Interviewer: What is the target?

Designer: It is an Acidobacteriota bacterium protein containing an RsbT co-antagonist RsbRD N-terminal domain. The site is mostly helical, with one loop, and mixes aromatic, aliphatic and polar side chains.

Interviewer: The target sequence is: MDMNTVIGVVERNAGKLAERWLERLHKEAGMEDYAREPAPFLLDHVRDAYQEIGTYLDQPRHQVIAEHFRATGMRRRERGLPLAEVIRAVQLARTVLWQYVIEQGIFDSTVNLYQALNLYRQIVTFFDQAVLYAVEGYFETASGEP

The starting 72-residue minibinder is: GKIDVSGFPAEDLAIFLRAALPFVERKARERGDEELVRQAERVREDLEEVESGDYQLREIGRAFERIVEALQ

Backbone model:
Amino acid sequence: MDMNTVIGVVERNAGKLAERWLERLHKEAGMEDYAREPAPFLLDHVRDAYQEIGTYLDQPRHQVIAEHFRATGMRRRERGLPLAEVIRAVQLARTVLWQYVIEQGIFDSTVNLYQALNLYRQIVTFFDQAVLYAVEGYFETASGEP
Amino acid sequence: GKIDVSGFPAEDLAIFLRAALPFVERKARERGDEELVRQAERVREDLEEVESGDYQLREIGRAFERIVEALQ
């Protein structure tokens, strides 16, 4: 299976991945504050990310992506959610995506094995960047310098 | 090219290894390389026994890398 096809499957099934993420979040130790938030509040941002995942993996530093995750971080702070839970929620989204990609039966040639590892590097790069943007938004920077 | 799984978080590495290993075993068998088949079987057995220990998974990952390189 070629990697563009796998990404297309992810994007068409973003709602399913978002529901899996919510299930993982409710089972994850140390996520109690996050897990009490209303499901629509939790799902809307992660669903959007999965729906656009091909664009995000190709351009992880894109300005629209940066603004999205900074806003997410700020909103989670406004809800009083601990930063550790915000970061863990992003890490869970990465693992849910990776599990789903793997489940699509992508290992049918040696070439596909290397392509899957390259895709995983893109996944890690994007989610590492998403964590940094969320942390930036969470700590709204007050600057006294012009 | 060369594969490198050394930077995987443990959970993601386990997910990858469990899914990729049957393919690697199959390729070793198709090639008729009995030594690689034995290596792949050992990796599978080790992976079945590993608990969530980062250290053990890193060693298993390196063995997996060597098998894939030998299949090139």
């Amino acid at each position: 299976m070629d990697m563009n096809t796998v990404i297309g499957v992810v994007e068409r099934n973003a709602g399913k991945l978002a529901e899996r993420w919510l299930e993982r979040l409710h089972k994850e130790a140390g996520m109690e504050d996050y897990a009490r938030e209303p499901a629509p509040f939790l799902l809307d941002h992660v669903r959007d990310a999965y729906q656009e995942i091909g664009t995000y993996l190709d351009q992880p530093r894109h300005q629209v992506i940066a603004e999205h995750f900074r806003a997410t971080g700020m909103r989670r702070r406004e809800r009083g959610l601990p930063l550790a839970e915000v970061i863990r929620a992003v890490q869970l989204a990465r693992t849910v995506l990776w599990q789903y990609v793997i489940e699509q039966g992508i290992f049918d040639s040696t070439v596909n094995l290397y392509q899957a590892l390259n895709l995983y590097r893109q996944i890690v790069t994007f989610f590492d960047q998403a964590v940094l943007y969320a942390v930036e938004g969470y700590f709204e920077t007050a600057s006294g310098e012009p | 090219g060369k594969i490198d799984v050394s930077g995987f978080p443990a959970e993601d590495l386990a997910i990858f290894l469990r899914a990729a290993l049957p393919f690697v075993e199959r390729k070793a068998r198709e090639r008729g390389d009995e030594e690689l088949v034995r290596q792949a079987e050992r990796v599978r057995e080790d992976l079945e026994e590993v608990e969530s220990g980062d250290y053990q998974l890193r060693e298993i990952g390196r063995a997996f890398e060597r098998i894939v390189e030998a299949l090139q």

How are mutants judged?

Designer: All structures and binding effects are computed, not measured. Each mutant is compared with the baseline, the best binder so far.

Interviewer: What about Phe8→Leu with Phe16→Leu? Both phenylalanines touch the target's Trp98 and Leu117, Phe8 from a loop and Phe16 from the first helix.

Designer: This mutant is expected to be a much weaker binder. It cannot be placed reliably on the target; perhaps two leucines leave too much space unfilled.

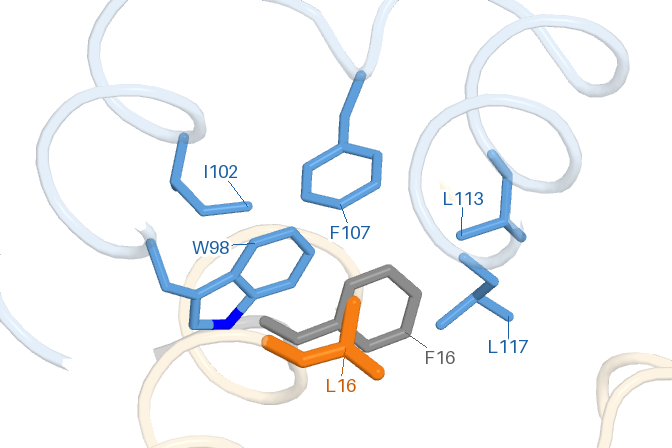
Phe16→Leu near target Trp98, Phe107 and Leu117, with the old side chain gray, the new one orange and target residues blue. Here and below, any dashes link polar atoms that lie close in one sampled model; the discussion ignores those that don't recur across predictions.

Interviewer: And Phe16→Leu with Val5→Arg? Val5, in the binder's loop, grazes target Leu117.

Designer: Again a much weaker binder is expected, with no dependable placement. The shared replacement casts suspicion on losing the Phe16 ring, without isolating it.

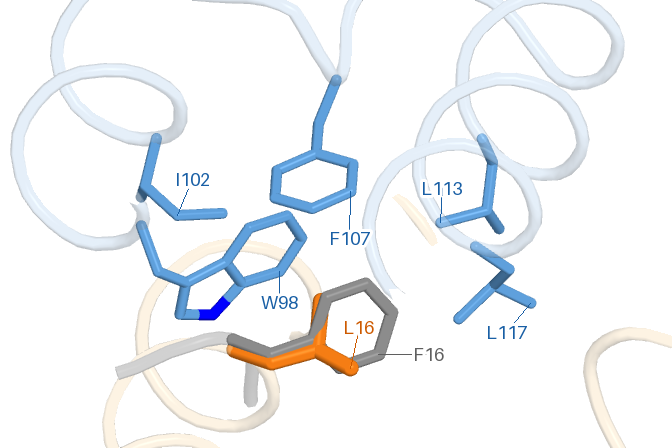
Phe16→Leu among target Trp98, Phe107, Leu113 and Leu117.

Interviewer: In the first helix, Ala20 meets target Phe107, while Val24 has no consistent partner. What do Ala20→Met and Val24→Trp do?

Designer: They are expected to make a far weaker binder. Its position is uncertain, so crowding by the larger side chains is only a guess.

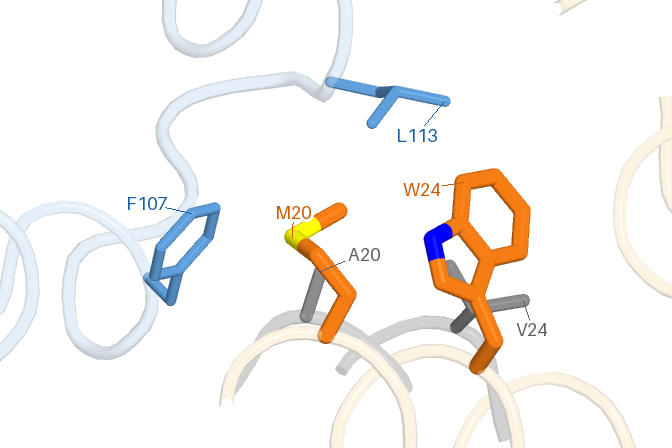
Ala20→Met and Val24→Trp beside target Phe107 and Leu113.

Interviewer: How about Asp12→Ile with Phe23→Tyr, in the same helix? Asp12 forms a salt bridge with target Arg94 and hydrogen bonds with Thr95, Trp98 and Tyr120. Phe23 lies along the target loop from Phe107 to Thr110.

Designer: That is expected to be a weaker binder. Ile12 touches target Tyr120 and Val124, and Tyr23 meets Phe107, Asp108 and Leu113. The Arg94 bridge disappears, as does binder Glu11's bridge to target Arg24, which may explain the decline.

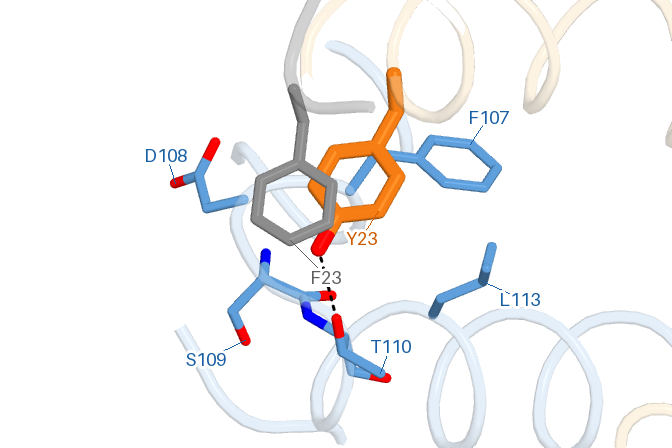
Phe23→Tyr beside target Phe107, Asp108 and Leu113.

Interviewer: What if those Phe8 and Asp12 contacts are probed with Phe8→Val and Asp12→Asn?

Designer: The expectation is a much weaker binder, with no trustworthy bound arrangement. Lost hydrophobic surface and lost charge could both contribute.

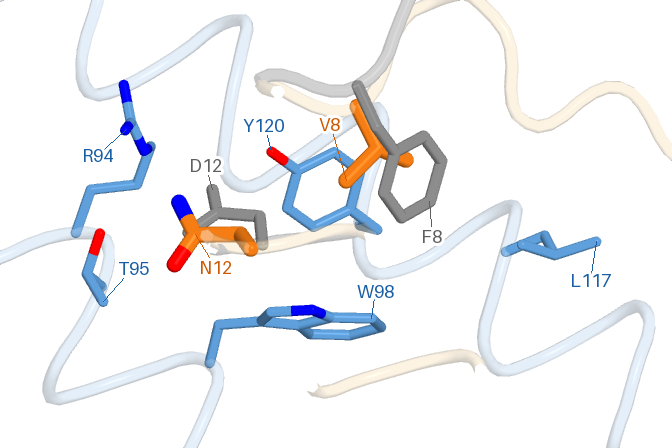
Asp12→Asn and Phe8→Val, laid onto the earlier design's pose, near target Arg94, Trp98 and Tyr120.

Interviewer: The binder's loop residue Pro9 rests against target Tyr120. What happens with Pro9→Tyr and Asp12→Glu?

Designer: This is expected to be a much stronger binder, and it becomes the baseline. Tyr9 reaches target Arg94 and Val124 and hydrogen-bonds to Asp128, with a backbone hydrogen bond to Tyr120. Glu12 keeps aspartate's contacts and also lies against Arg94. Longer reach probably helps, though neither replacement can take sole credit.

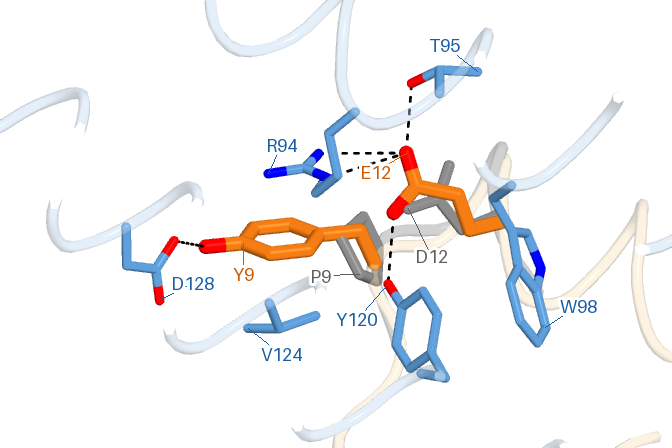
Asp12→Glu and Pro9→Tyr with target Arg94, Tyr120, Val124 and Asp128.

Interviewer: From there, what about Tyr9→Arg with Glu11→Asp? Glu11 pairs with target Arg24 and touches Thr95.

Designer: A far weaker binder is expected. Arg9 bridges to target Asp128 but sits near the similarly charged Arg94, which loses its bridge to binder Glu12. Asp11 holds no lasting contact, plausibly because it is too short.

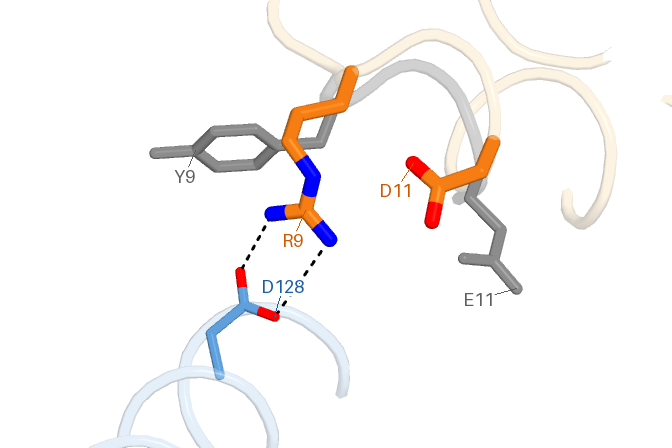
Tyr9→Arg and Glu11→Asp with target Asp128, the old binder laid onto the new pose.

Interviewer: And Ile3→Leu with Leu21→Ala? Loop residue Ile3 touches target Leu113, Tyr114 and Leu117; helical Leu21 has no regular target partner.

Designer: The pair is expected to give a stronger binder and is carried forward. Leu3 keeps the same neighbours and Ala21 gains none, so the contacts don't explain why.

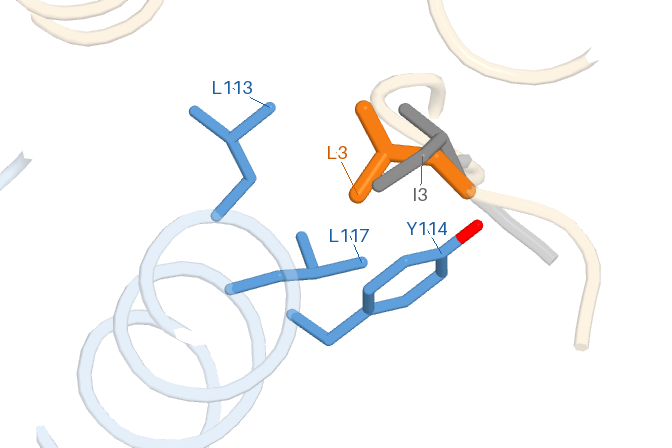
Ile3→Leu against target Leu113, Tyr114 and Leu117.

Interviewer: Val24 now brushes target Leu113, and the binder's terminal Gln72 hydrogen-bonds to target Tyr114. What of Val24→Ile with Gln72→Met?

Designer: Expected binding is about the same, so the baseline stays. Ile24 remains peripheral, and Met72 touches Tyr114 without the hydrogen bond, suggesting that bond is dispensable.

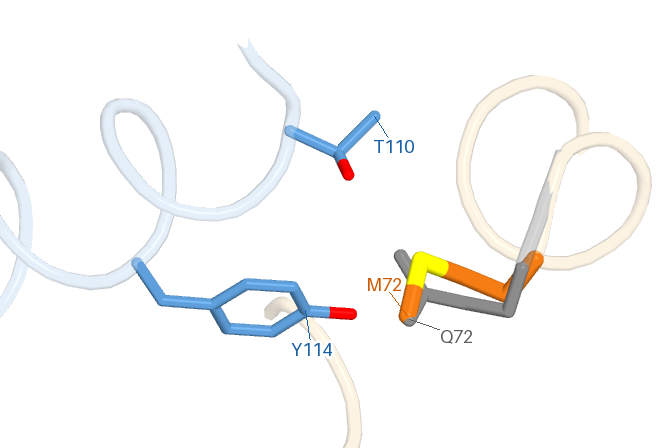
Gln72→Met near target Thr110 and Tyr114.

Interviewer: How do Phe8→Trp and Ala19→Val fare? Phe8 contacts target Trp98, Leu117 and Tyr120, and helical Ala19 contacts target Phe107.

Designer: The mutant is expected to be a much weaker binder. Both positions keep their partners and Val19 adds target Ile102, but binder Ala20 loses Phe107 and binder Phe23 loses Thr110. Extra bulk may shift the helix off the target loop.

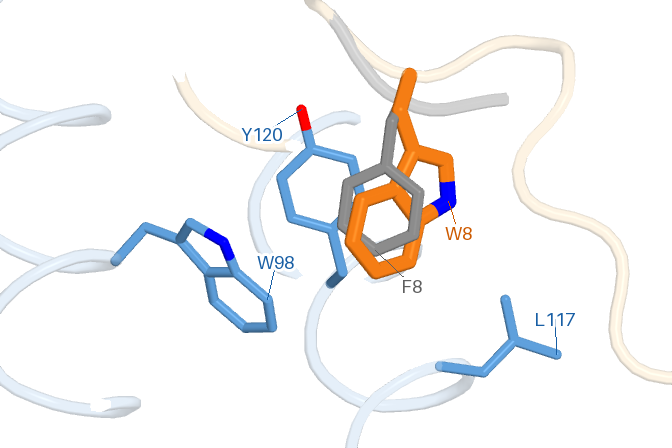
Phe8→Trp among target Trp98, Leu117 and Tyr120.

Interviewer: What about Gly1→Gln with Glu12→Asp? Gly1 has a backbone hydrogen bond to target Tyr114, and Glu12 bridges to target Arg94.

Designer: An equally strong binder, roughly, is expected, and the baseline stands. Both interactions survive. Either acid seems to serve, which hints that Tyr9 drove the earlier gain.

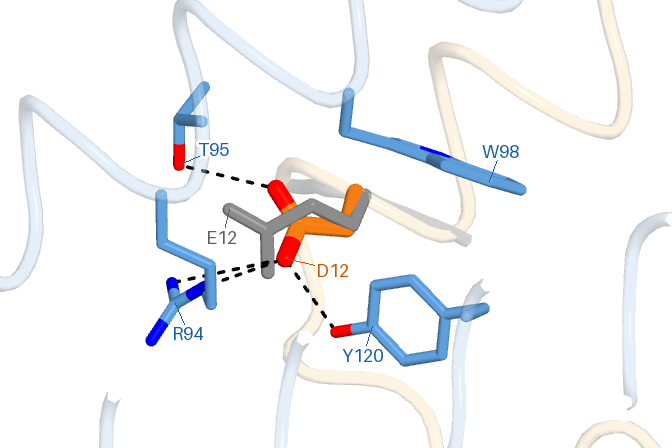
Glu12→Asp with target Arg94, Thr95, Trp98 and Tyr120.

Interviewer: Ala20 sits against target Phe107, which the binder's helical Arg26 only skims. What follows from Ala20→Leu and Arg26→Ile?

Designer: They are expected to yield a far weaker binder. Leu20 adds target Leu113 and Ile26 makes no stable contact, while binder Phe16 and Ala19 both lose Phe107. Leucine may act as a wedge.

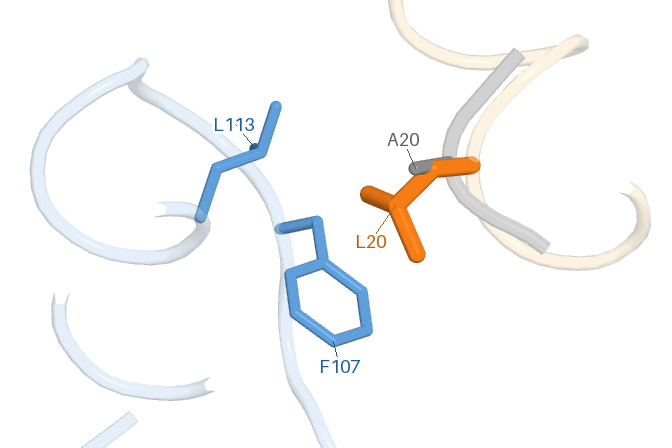
Ala20→Leu beside target Phe107 and Leu113.

Interviewer: And Lys2→Pro with Phe8→Met? Lys2 lightly touches target Tyr114, and Phe8 still meets Trp98, Leu117 and Tyr120.

Designer: A stronger binder is expected, and both replacements join the baseline. Met8 keeps those partners and Pro2 stays marginal. Binder Leu3 gains a backbone hydrogen bond to Tyr114 as binder Gln72 lets go. Proline may steady the loop, or flexible methionine may fit better.

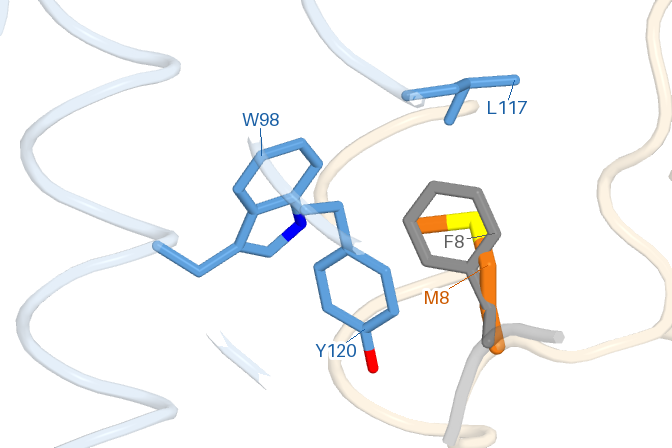
Phe8→Met among target Trp98, Leu117 and Tyr120.

Interviewer: What about Ala20→Gly, opposite target Phe107, with Lys27→Leu, where the helix just reaches target Asp108?

Designer: Expected binding is essentially unchanged, so neither is kept. Gly20 only grazes Phe107, and Leu27 brushes target Thr110, apparently too lightly to matter.

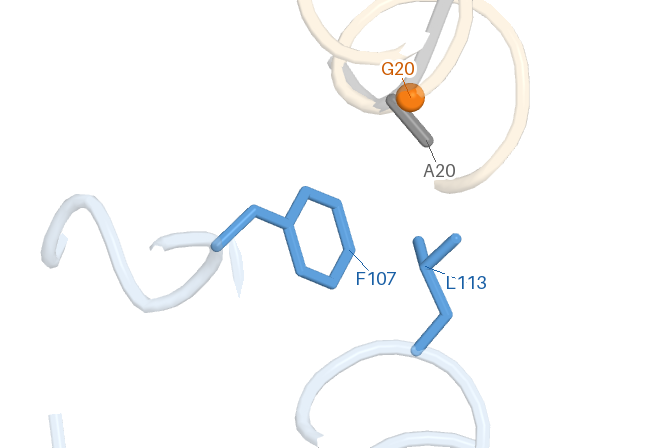
Ala20→Gly beside target Phe107 and Leu113.

Interviewer: Suppose Ala20→Gly comes with Val5→Phe? Val5 now rests on target Leu117.

Designer: That is expected to be a comparable binder, leaving the baseline in place. Gly20 again skims target Phe107, and Phe5 meets only Leu117, so the ring seems to add little.

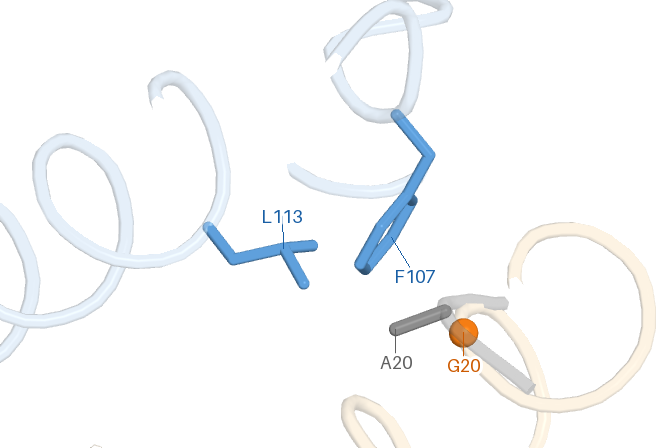
Ala20→Gly near target Phe107 and Leu113.

Interviewer: How about Gly1→Ser and Pro22→Lys? Gly1 bonds to target Tyr114, while helical Pro22 has no settled contact.

Designer: The mutant is expected to bind about as well and is not adopted. Ser1 keeps the backbone bond, which presumably needs no particular side chain, and Lys22 finds no partner.

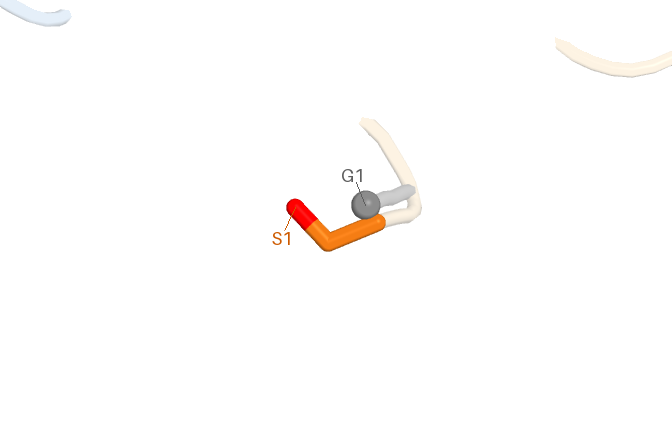
Gly1→Ser, with no target residue close enough to be drawn.

Interviewer: And Ala20→Gly with Glu65→Asn? Glu65, in the third helix, has no persistent target contact.

Designer: Here a weaker binder is expected. Gly20 loosens against target Phe107, and Asn65 stays out of contact. Glycine was tolerated in the other pairings, which points toward Asn65, though the contacts offer no reason.

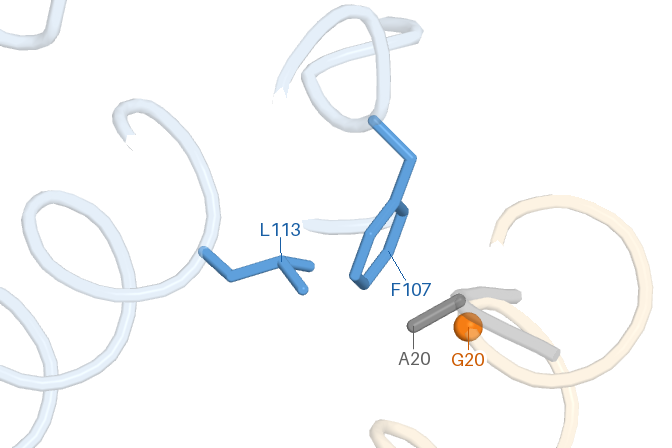
Ala20→Gly with target Phe107 and Leu113.

Interviewer: What do Met8→Ile and Ile15→Asn do? Met8 touches target Trp98, Leu117 and Tyr120; helical Ile15 touches target Trp98, Gln99 and Ile102.

Designer: They are expected to make a weaker binder. Ile8 retains only Tyr120, and Asn15 only Gln99, now with a hydrogen bond. That bond probably cannot repay the lost hydrophobic contact around Trp98.

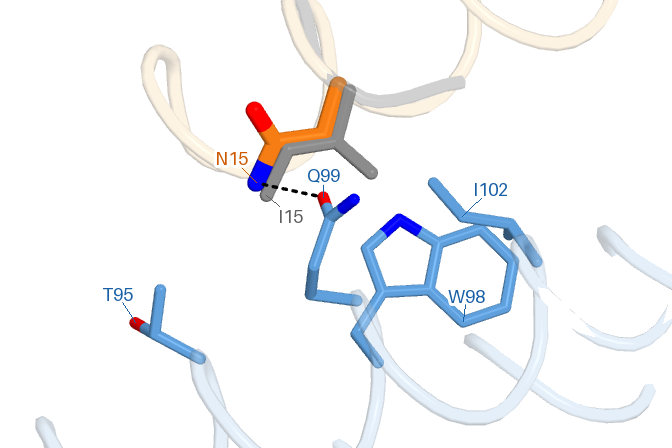
Ile15→Asn near target Trp98, Gln99 and Ile102.

Interviewer: Which design is best overall?

Designer: The one carrying Lys2→Pro, Ile3→Leu, Phe8→Met, Pro9→Tyr, Asp12→Glu and Leu21→Ala. It is expected to be a much stronger binder than the start, with a confidently predicted interface.

Its sequence is: GPLDVSGMYAEELAIFLRAAAPFVERKARERGDEELVRQAERVREDLEEVESGDYQLREIGRAFERIVEALQ

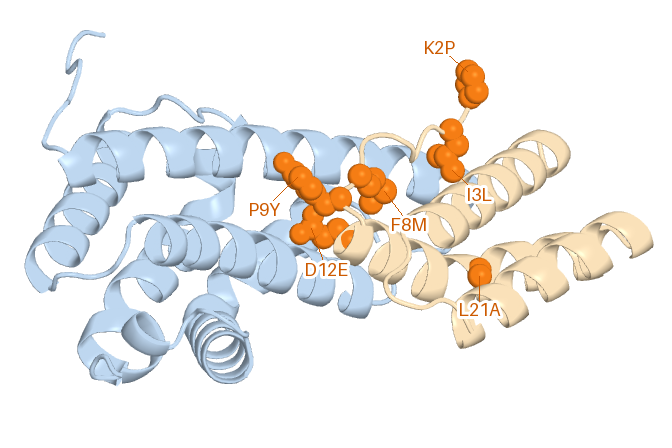
The whole final complex, with the target pale blue, the binder pale orange and side chains that differ from the start as orange spheres.

Interviewer: So what does this target want from a binder?

Designer: The predictions favor hydrophobic side chains that fit without crowding: binder Met8, Ile15 and Phe16 around target Trp98, Leu3 against target Leu113, Tyr114 and Leu117, and Phe23 along the target's Phe107 loop. Beside these, they favor Tyr9 against target Arg94 and Val124, either acid at position 12 for Arg94, and Glu11 for target Arg24.

Because replacements come in pairs, individual lessons remain inferences. Still, the predictions favor keeping binder position 20 small, and avoiding leucine at 16, branched or oversized side chains at 8, positive charge at 9, a neutral residue at 12 and a polar one at 15.